A nanobody against a calcium-binding protein from a Chloroflexota bacterium

The starting design is a nanobody of 118 residues that sits against a helix and the nearby loops of a calcium-binding protein from a Chloroflexota bacterium. Every structure here is a model, and every statement about binding rests on computation, not experiment.

The target sequence, possibly one domain of the protein, is: MDETRLKSLLGEAIAHCYDEEDEFWAIFSALVGRVSYPLQVRIEGEEAILVGMDGAASAPEVGVMARVQRGTEEVVVLLDNVEVVTGDPGSLAWLEVYRYWRGGGR

The starting nanobody is: QVQLVESGGGLVRPGGSLRLSCAASGSTFIIDFMGWYRQAPGKQRELVARISNGGRIKYADSVKGRFTISRDNAKNAVYLQMNSLKPEDTAVYYCNAKRLDPDFTSYWGQGTQVTVSS

Predicted complex (target, then binder):
């Protein structure tokens, strides 16, 4: 996804935010509502299934925490450490928006 | 739409206590986060304390051990007990509520003045 489209999606998500904490939660809401779970991912090189985000574990000072199914076990891991293997273009776009914003992009 | 009404601010001497209250009206569902922020003149707004609907709490380092946040999920109300107040705590205190689903919404109160002075 090109940077112009990234900025457009980011701008849509954070249009009514007052500060960086609001931006974090607005992007979190987009990740919950606009990503079509499940997605195939890898954690530390091992295949797993991204099944959602964990709002109770997520915080601006920590980052977005992802719910990931590994075999029969669901674990909560930092989304920064989740490598997406496949997903629909819309879901991949929102995950890229998070990484762009997380890295200081505007 | 949700409206937040703060109360409990005022003038107090150093070492004193105040209790802030905030209730959300216009909503029949539990709000994901409620909290208190403060802003002194010429400074950026800062988090004081935040509590989730599940009871997970975050305090600013500067208030830890002196302030206690709590909430009543049935009333969508949040409280801040402020003990051992210092002149540095002087600010306008804002209630905040965040709803994450279906879309992100953040609600702010009008603010209540807290002044700690001799």
């Amino acid at each position: 996804m090109d940077e112009t489209r990234l900025k457009s999606l980011l701008g849509e998500a954070i249009a009514h935010c007052y500060d960086e904490e609001d931006e974090f939660w607005a992007i979190f809401s987009a990740l919950v509502g606009r990503v079509s779970y499940p997605l195939q991912v890898r954690i530390e090189g091992e295949e797993a299934i991204l099944v959602g985000m964990d709002g109770a574990a997520s915080a601006p000072e920590v980052g977005v925490m992802a719910r990931v199914q590994r075999g029969t076990e669901e674990v909560v891991v930092l989304l920064d450490n989740v490598e997406v293997v496949t997903g629909d273009p819309g879901s991949l776009a929102w995950l890229e928006v998070y990484r762009y914003w997380r890295g200081g992009g505007r | 739409q949700v409206q937040l009404v703060e109360s409990g601010g005022g003038l107090v001497r150093p070492g004193g206590s105040l209790r802030l209250s905030c209730a959300a009206s216009g909503s029949t569902f539990i709000i994901d986060f409620m909290g208190w922020y403060r802003q002194a003149p010429g400074k950026q707004r800062e988090l004081v304390a935040r509590i989730s609907n599940g009871g997970r709490i975050k305090y600013a380092d500067s208030v830890k051990g002196r302030f206690t946040i709590s909430r009543d999920n049935a009333k969508n109300a949040v409280y801040l007990q402020m003990n051992s107040l210092k002149p540095e705590d002087t600010a306008v205190y804002y209630c905040n509520a965040k709803r994450l689903d279906p879309d992100f919404t953040s609600y702010w109160g009008q603010g209540t003045q807290v002044t700690v002075s001799s």

Residues are numbered sequentially along each chain, not by an antibody scheme. The binder's CDR3 loop lies on the helix, with Leu100 and Phe104 covering target Trp25 and its neighbours, and Phe33 of CDR1 joins them. Beside this hydrophobic patch is an acidic one, where binder Lys98 pairs with target Asp22, and Arg50 of CDR2 with target Glu21 and Glu61. Framework residues Arg45 and Trp108 rest on target Tyr18. Each candidate is made from the baseline, the best design so far, and compared with it.

The first candidate carries Lys98→Glu and Leu100→Ile. Besides its salt bridge, Lys98 touches target Glu21 and Trp25, while Leu100 lies on Trp25 and Phe28 and makes a backbone hydrogen bond to Ser29. The pair is predicted to leave the binder far less able to bind the target. No reliable placement emerges. A carboxylate facing two acidic residues is the likelier cause, although the edits are not separated.

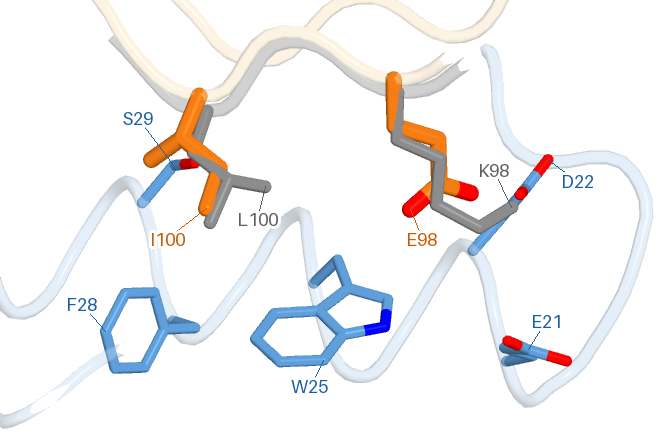
Lys98→Glu and Leu100→Ile laid onto the earlier pose near target Glu21, Asp22 and Trp25, with old side chains gray, new ones orange and target residues blue. Throughout, dashed lines are the polar contacts of just the one model drawn; a bond that most other predictions lack is treated as absent in the text.

Phe33→Leu and Ser106→Lys alter a contact with target Trp25 and a hydrogen bond to target Asp22, respectively. With these edits, the binder is expected to hold the target more firmly, and both enter the baseline. Leu33 stays on Trp25, while Lys106 forms a salt bridge with Asp22 and reaches the backbone of target His16. The added charge pairing plausibly helps, even though binder Tyr37 and Lys98 lose contacts with target Glu21.

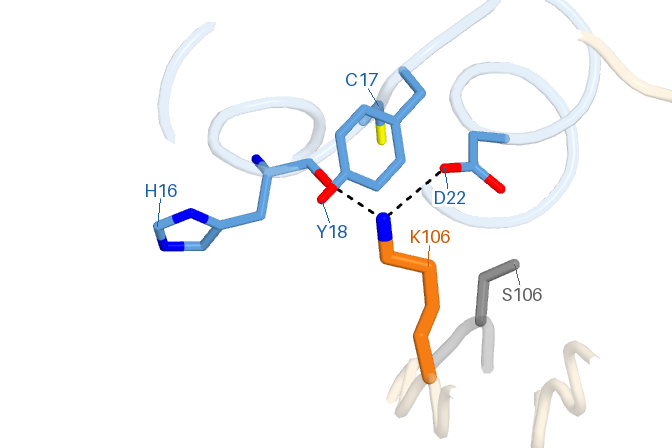
Ser106→Lys with target His16, Tyr18 and Asp22.

The next candidate combines Leu33→Val, Pro102→Lys and Phe104→Tyr. Leu33 meets target Trp25, Pro102 grazes Gly33, and Phe104 covers Trp25, Ala26 and Ser29. It behaves in the model as an improved binder and becomes the baseline. Val33 keeps its contact and Lys102 only brushes the helix. Tyr104 retains the ring's packing and adds hydrogen bonds to the side chain and backbone of target Asp22, a possible source of the gain. Binder Lys98 meanwhile gives up its salt bridge and settles against Trp25.

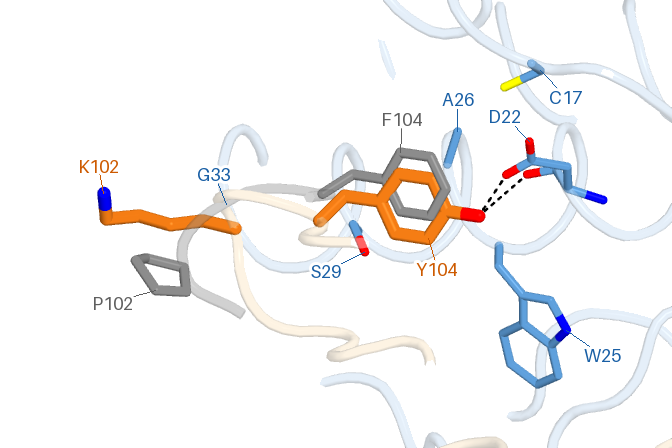
Phe104→Tyr and Pro102→Lys with target Asp22, Trp25, Ser29 and Gly33.

Arg50→Gln changes the residue that bridges target Glu21 and Glu61. This variant is thought to be far less able to bind. Gln50 makes only glancing contact with target Glu21 and Trp25, and a new salt bridge from binder Lys58 to Glu21 does not make up the difference. A shorter, neutral amide apparently cannot serve two carboxylates as arginine does.

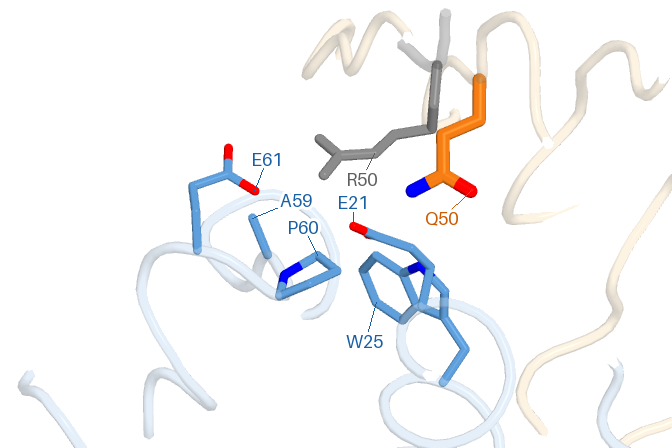
Arg50→Gln with target Glu21, Trp25 and Glu61.

Val33→Phe, Lys98→Tyr and Leu100→Asp replace three residues that all touch target Trp25, with Leu100 also on Phe28. The binder is predicted to hold the target much less firmly, and the model finds no trustworthy pose. Phenylalanine at 33 is accommodated in the starting design, so suspicion falls more on the charge lost at 98 and on an aspartate pressed against aromatic rings.

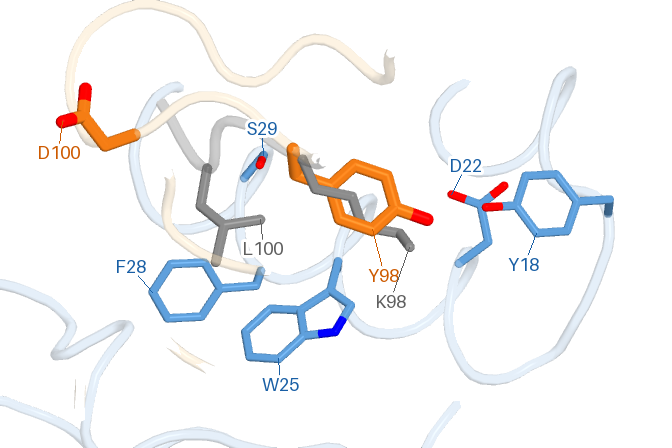
Leu100→Asp and Lys98→Tyr laid onto the earlier pose, with target Asp22, Trp25 and Phe28.

Another candidate brings together Arg99→Tyr, Leu100→Ser and Tyr104→His. Arg99 has no lasting contact with the target, whereas Leu100 and Tyr104 flank target Trp25 and the tyrosine also bonds to Asp22. In the calculation it behaves as a severely compromised binder. Its position on the target is uncertain, but serine and histidine would offer less hydrophobic surface to the helix, which may explain the loss.

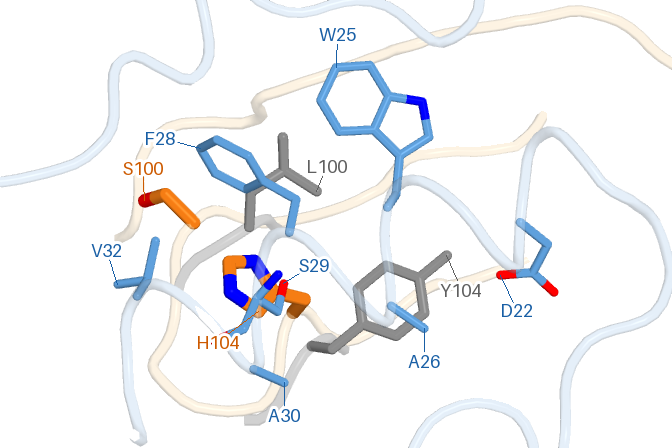
Tyr104→His and Leu100→Ser laid onto the earlier pose, with target Asp22, Trp25, Phe28 and Ser29.

Val33→Arg, Arg56→Tyr and Arg99→Ser touch all three CDRs. Val33 rests on target Trp25, Arg56 lies against target Ala57 and bonds to its backbone, and Arg99 has no steady partner. The set is expected to leave the binder far less able to bind, and it yields no dependable complex. Crowding by an arginine at 33 and loss of the loop contact at 56 are both plausible causes.

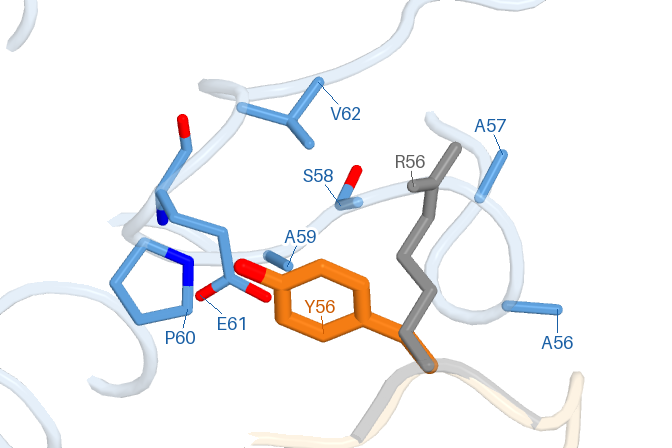
Arg56→Tyr laid onto the earlier pose, with target Ala56, Ala57 and Val62.

In the candidate with Ser52→Pro, Arg56→Lys and Leu100→Asn, the old serine skims target Ala56, the arginine holds Ala57, and the leucine covers Trp25 and Phe28. The modelled hold on the target is much weaker, with no settled pose. Asparagine puts a polar group on the aromatic patch and proline may distort CDR2, so the lysine cannot be judged separately.

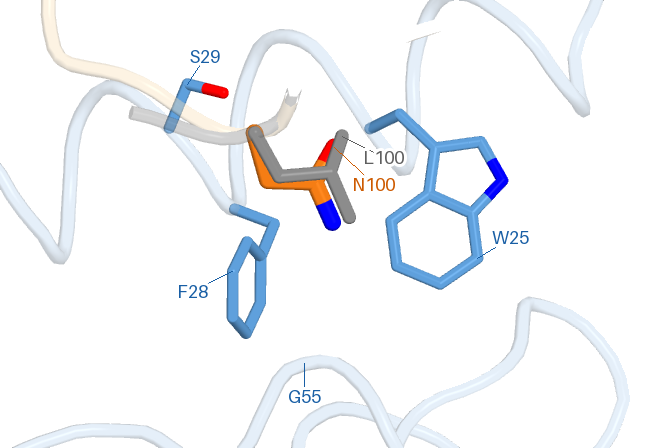
Leu100→Asn laid onto the earlier pose, with target Trp25, Phe28 and Ser29.

Arg56→Trp, Lys58→Asn and Lys102→Thr remove three positive charges. Arg56 bonds to target Ala57, while Lys58 lightly touches Glu21 and Glu61, and Lys102 lightly touches Ser29, Val32 and Gly33. This variant is predicted to behave as a badly compromised binder and cannot be placed with confidence. Reduced attraction to an acidic target may contribute, as may the lost bond to Ala57.

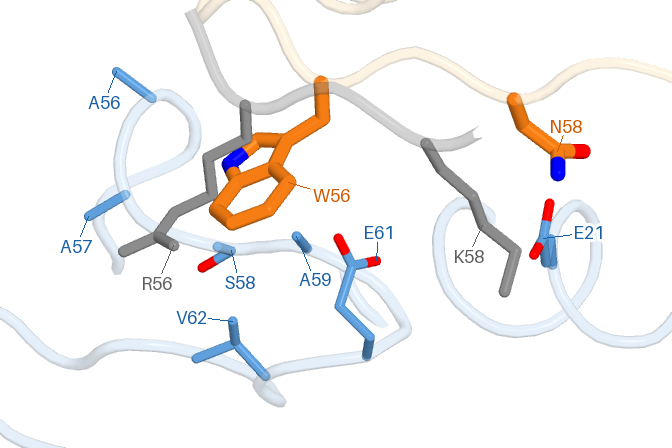
Arg56→Trp and Lys58→Asn with target Glu21, Ala57 and Glu61.

Gly54→Arg, Arg56→Gly and Tyr104→Ile change a slight contact with target Ala56, the bond to Ala57, and the ring that spans Asp22 to Ser29. Together they are thought to leave the binder far less able to bind. Again no credible pose results. An arginine two positions away may be no substitute for Arg56, and isoleucine has neither the flat face nor the hydroxyl of tyrosine.

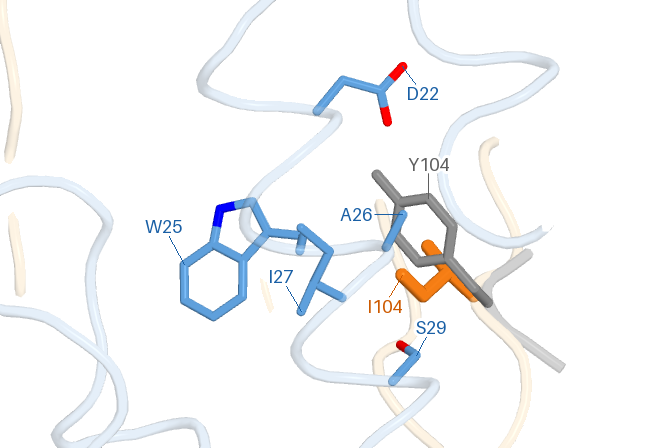
Tyr104→Ile laid onto the earlier pose, with target Asp22, Trp25, Ala26 and Ser29.

Tyr104→Phe and Lys106→Ser restore two starting residues. Both outgoing side chains engage target Asp22, and the lysine also bonds to the backbone of His16. With these edits, the binder is computed to hold the target much less firmly. Phe104 still packs on the helix, but Ser106 scarcely reaches Asp22. Binder Lys98 resumes its salt bridge there, which seems a poor exchange for the polar contacts lost.

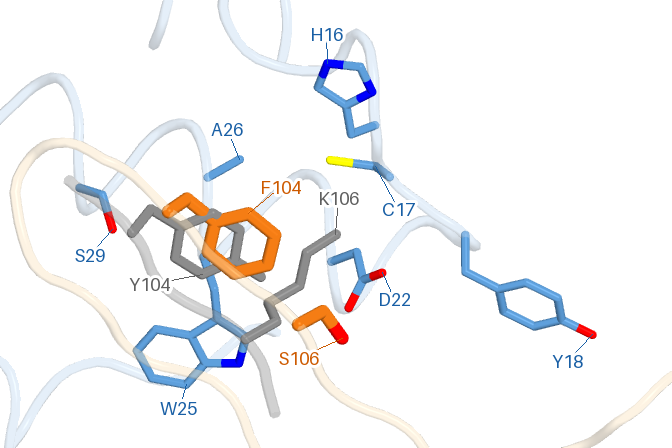
Tyr104→Phe and Lys106→Ser with target His16, Asp22 and Trp25.

Tyr104→Phe alone removes just the hydroxyl from the ring beside target Asp22. The variant behaves in the model as a compromised binder, though less severely than the double edit. Phe104 packs on the same target residues but makes neither hydrogen bond. The hydroxyl therefore appears useful in itself, and the larger drop in the previous candidate suggests that Lys106 contributes too.

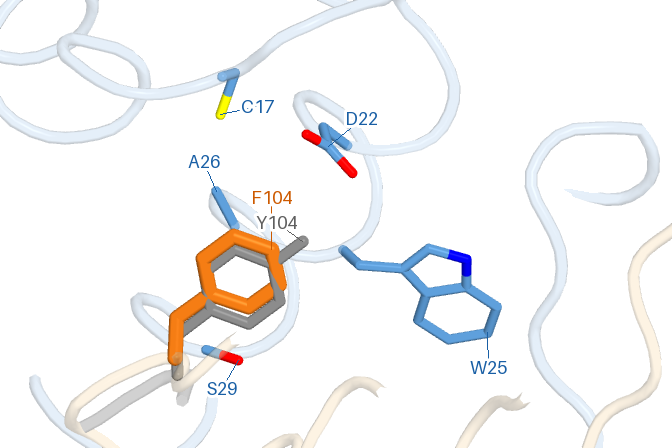
Tyr104→Phe with target Asp22, Trp25, Ala26 and Ser29.

Lys58→Tyr replaces a CDR2 residue at the fringe of target Glu21 and Glu61. The edit is predicted to leave the binder better able to bind, and it joins the baseline. Tyr58 makes no persistent contact with the target in this model, so the contacts do not explain the gain. A positive charge at this position does seem dispensable.

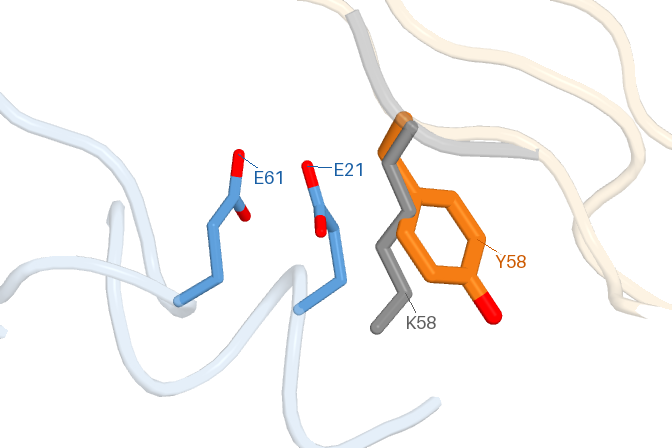
Lys58→Tyr with target Glu21 and Glu61.

Arg50→Tyr puts an aromatic residue in place of the one paired with target Glu21 and Glu61. With it, the binder is expected to hold the target much less firmly. Tyr50 packs on target Glu21 and Pro60 and hydrogen bonds to Glu61, while binder Tyr37 loses a bond to target Asp19. A neutral hydrogen bond seems unable to replace the salt bridges.

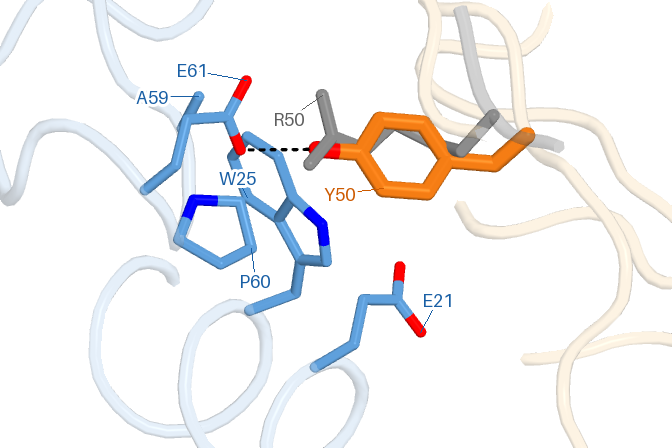
Arg50→Tyr with target Glu21, Pro60 and Glu61.

Arg50→Met offers the same two target glutamates a long, flexible, uncharged side chain. This variant is predicted to behave as a severely compromised binder. Met50 keeps the packing on Glu21, and the salt bridges are the only contacts lost, which points directly to the importance of the charged group.

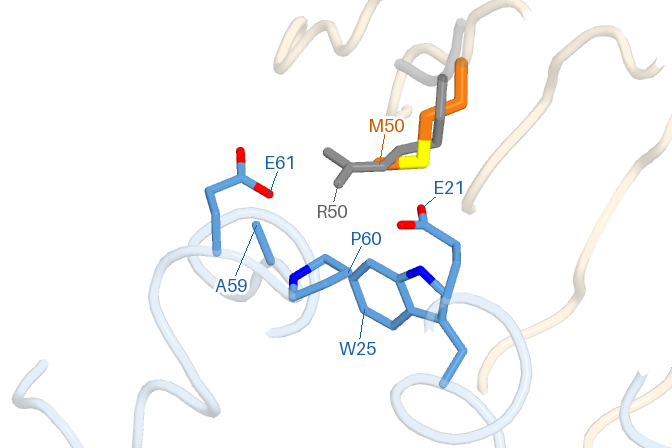
Arg50→Met with target Glu21 and Glu61.

Lys106→Asn changes the residue that links target Asp22 to the backbone of His16. The variant is thought to be far less able to bind. Asn106 hydrogen bonds to Asp22 but does not reach His16, and binder Asp101 and Tyr104 each lose a hydrogen bond as well. As with serine, Lys98 takes over the salt bridge without rescuing the design. Position 106 appears to need length and charge.

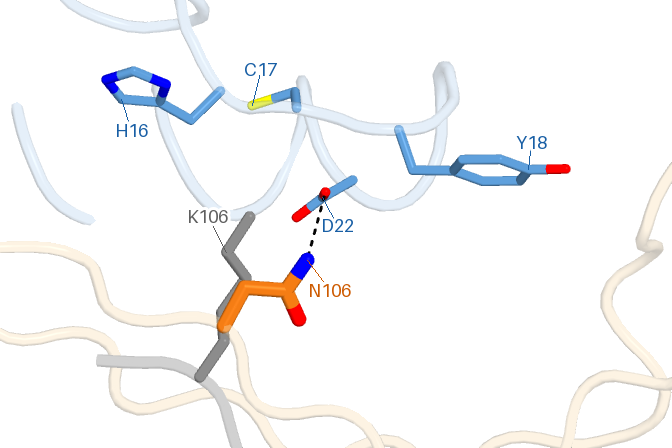
Lys106→Asn with target His16 and Asp22.

Leu100→Phe, Asp101→Glu and Tyr104→Trp enlarge three CDR3 residues. Leu100 lies on target Trp25 and Phe28, Asp101 has a backbone hydrogen bond with Ser29, and Tyr104 bonds to Asp22 while covering the helix. The predicted hold on the target is much weaker. Phe100 extends to target Ser29 and Trp104 to Cys17, and binder Asp103 gains a salt bridge with target Arg34. However, Trp104 loses Trp25 and both bonds to Asp22, and Glu101 only grazes Ser29. The extra bulk may displace better contacts than it creates.

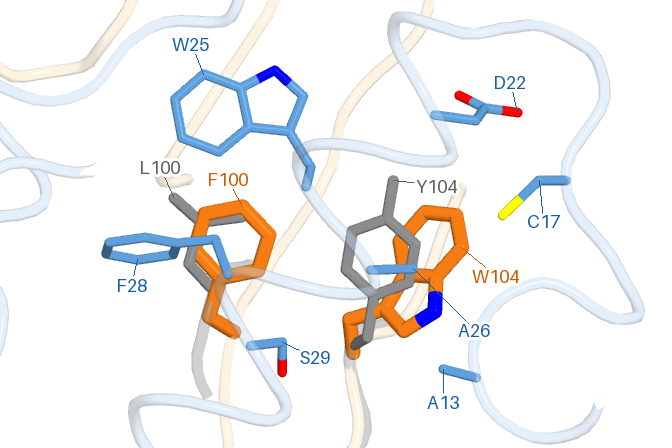
Tyr104→Trp and Leu100→Phe with target Cys17, Asp22, Trp25 and Phe28.

Ser52→Val, Leu100→Ile and Lys102→Arg alter a faint contact with target Ala56, the packing on Trp25 and Phe28, and a loose approach to Ser29 and Gly33. The variant behaves in the model as an improved binder, and all three edits enter the baseline. Val52 now packs on Trp25, Ile100 keeps both aromatic contacts and adds a backbone hydrogen bond to Ser29, and Arg102 remains peripheral. Fuller enclosure of Trp25 is a reasonable explanation, though no edit is isolated. Since isoleucine is tolerated here, Lys98→Glu looks the more likely fault in the first candidate.

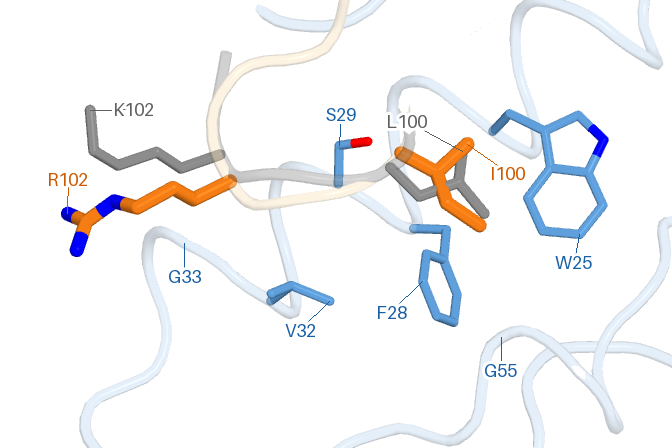
Leu100→Ile and Lys102→Arg with target Trp25, Phe28, Ser29 and Gly33.

Arg50→Leu, Asn53→Asp and Arg102→Lys change the bridge to target Glu21 and Glu61 and two light contacts, one at Ala56 and one around Gly33. They are expected to leave the binder far less able to bind. Leu50 merely brushes target Trp25, Asp53 stays marginal, Lys102 packs on Gly33, and binder Tyr37 loses target Tyr18 and Asp19. The missing salt bridges are the probable cause, as with the other replacements of Arg50.

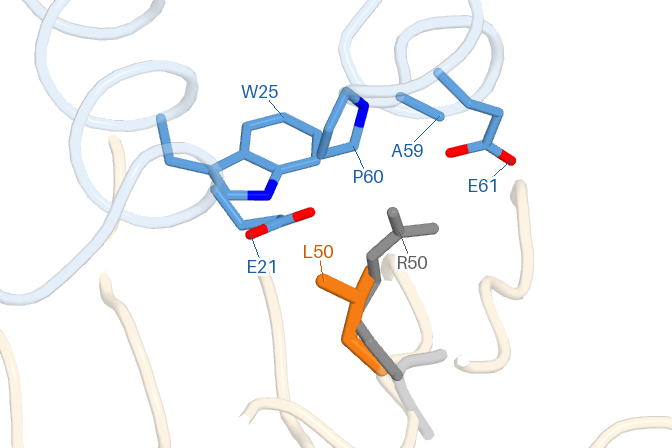
Arg50→Leu with target Glu21, Trp25 and Glu61.

The best design overall is thus the baseline completed by Ser52→Val, Leu100→Ile and Lys102→Arg. It also carries Val33, Tyr58, Tyr104 and Lys106, has a confidently modelled interface, and is predicted to bind far better than the start. In this model Tyr58 packs on target Glu61.

Its sequence is: QVQLVESGGGLVRPGGSLRLSCAASGSTFIIDVMGWYRQAPGKQRELVARIVNGGRIYYADSVKGRFTISRDNAKNAVYLQMNSLKPEDTAVYYCNAKRIDRDYTKYWGQGTQVTVSS

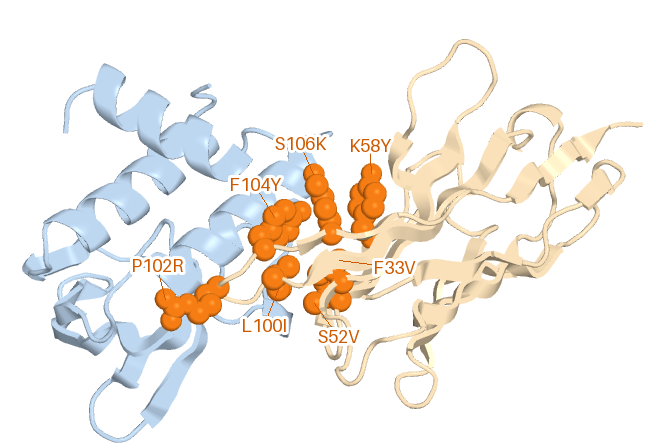
The whole final complex, with the target pale blue, the binder pale orange, and side chains that differ from the start as orange spheres.

The predictions favor a binder that surrounds target Trp25 with hydrophobic side chains and meets the neighbouring acids with well-placed positive charges. Single edits give the firmest evidence: arginine at 50 for target Glu21 and Glu61, lysine at 106 for Asp22 and the His16 backbone, and tyrosine at 104, with its ring on the helix and its hydroxyl at Asp22. Tyrosine is also preferred to lysine at 58, for unclear reasons. Combined edits suggest modest aliphatic residues at 33, 52 and 100, and keeping Lys98 beside Asp22 and Trp25 and Arg56 against the target loop around Ala57. Framework residues Tyr37, Arg45 and Leu47 complete the interface at target Tyr18, Asp19 and Glu21.

The predictions argue against neutral residues at 50 or 106 and against losing the hydroxyl at 104. Less certainly, they discourage an acid at 98, polar side chains at 100, and added bulk where CDR3 already fits the helix.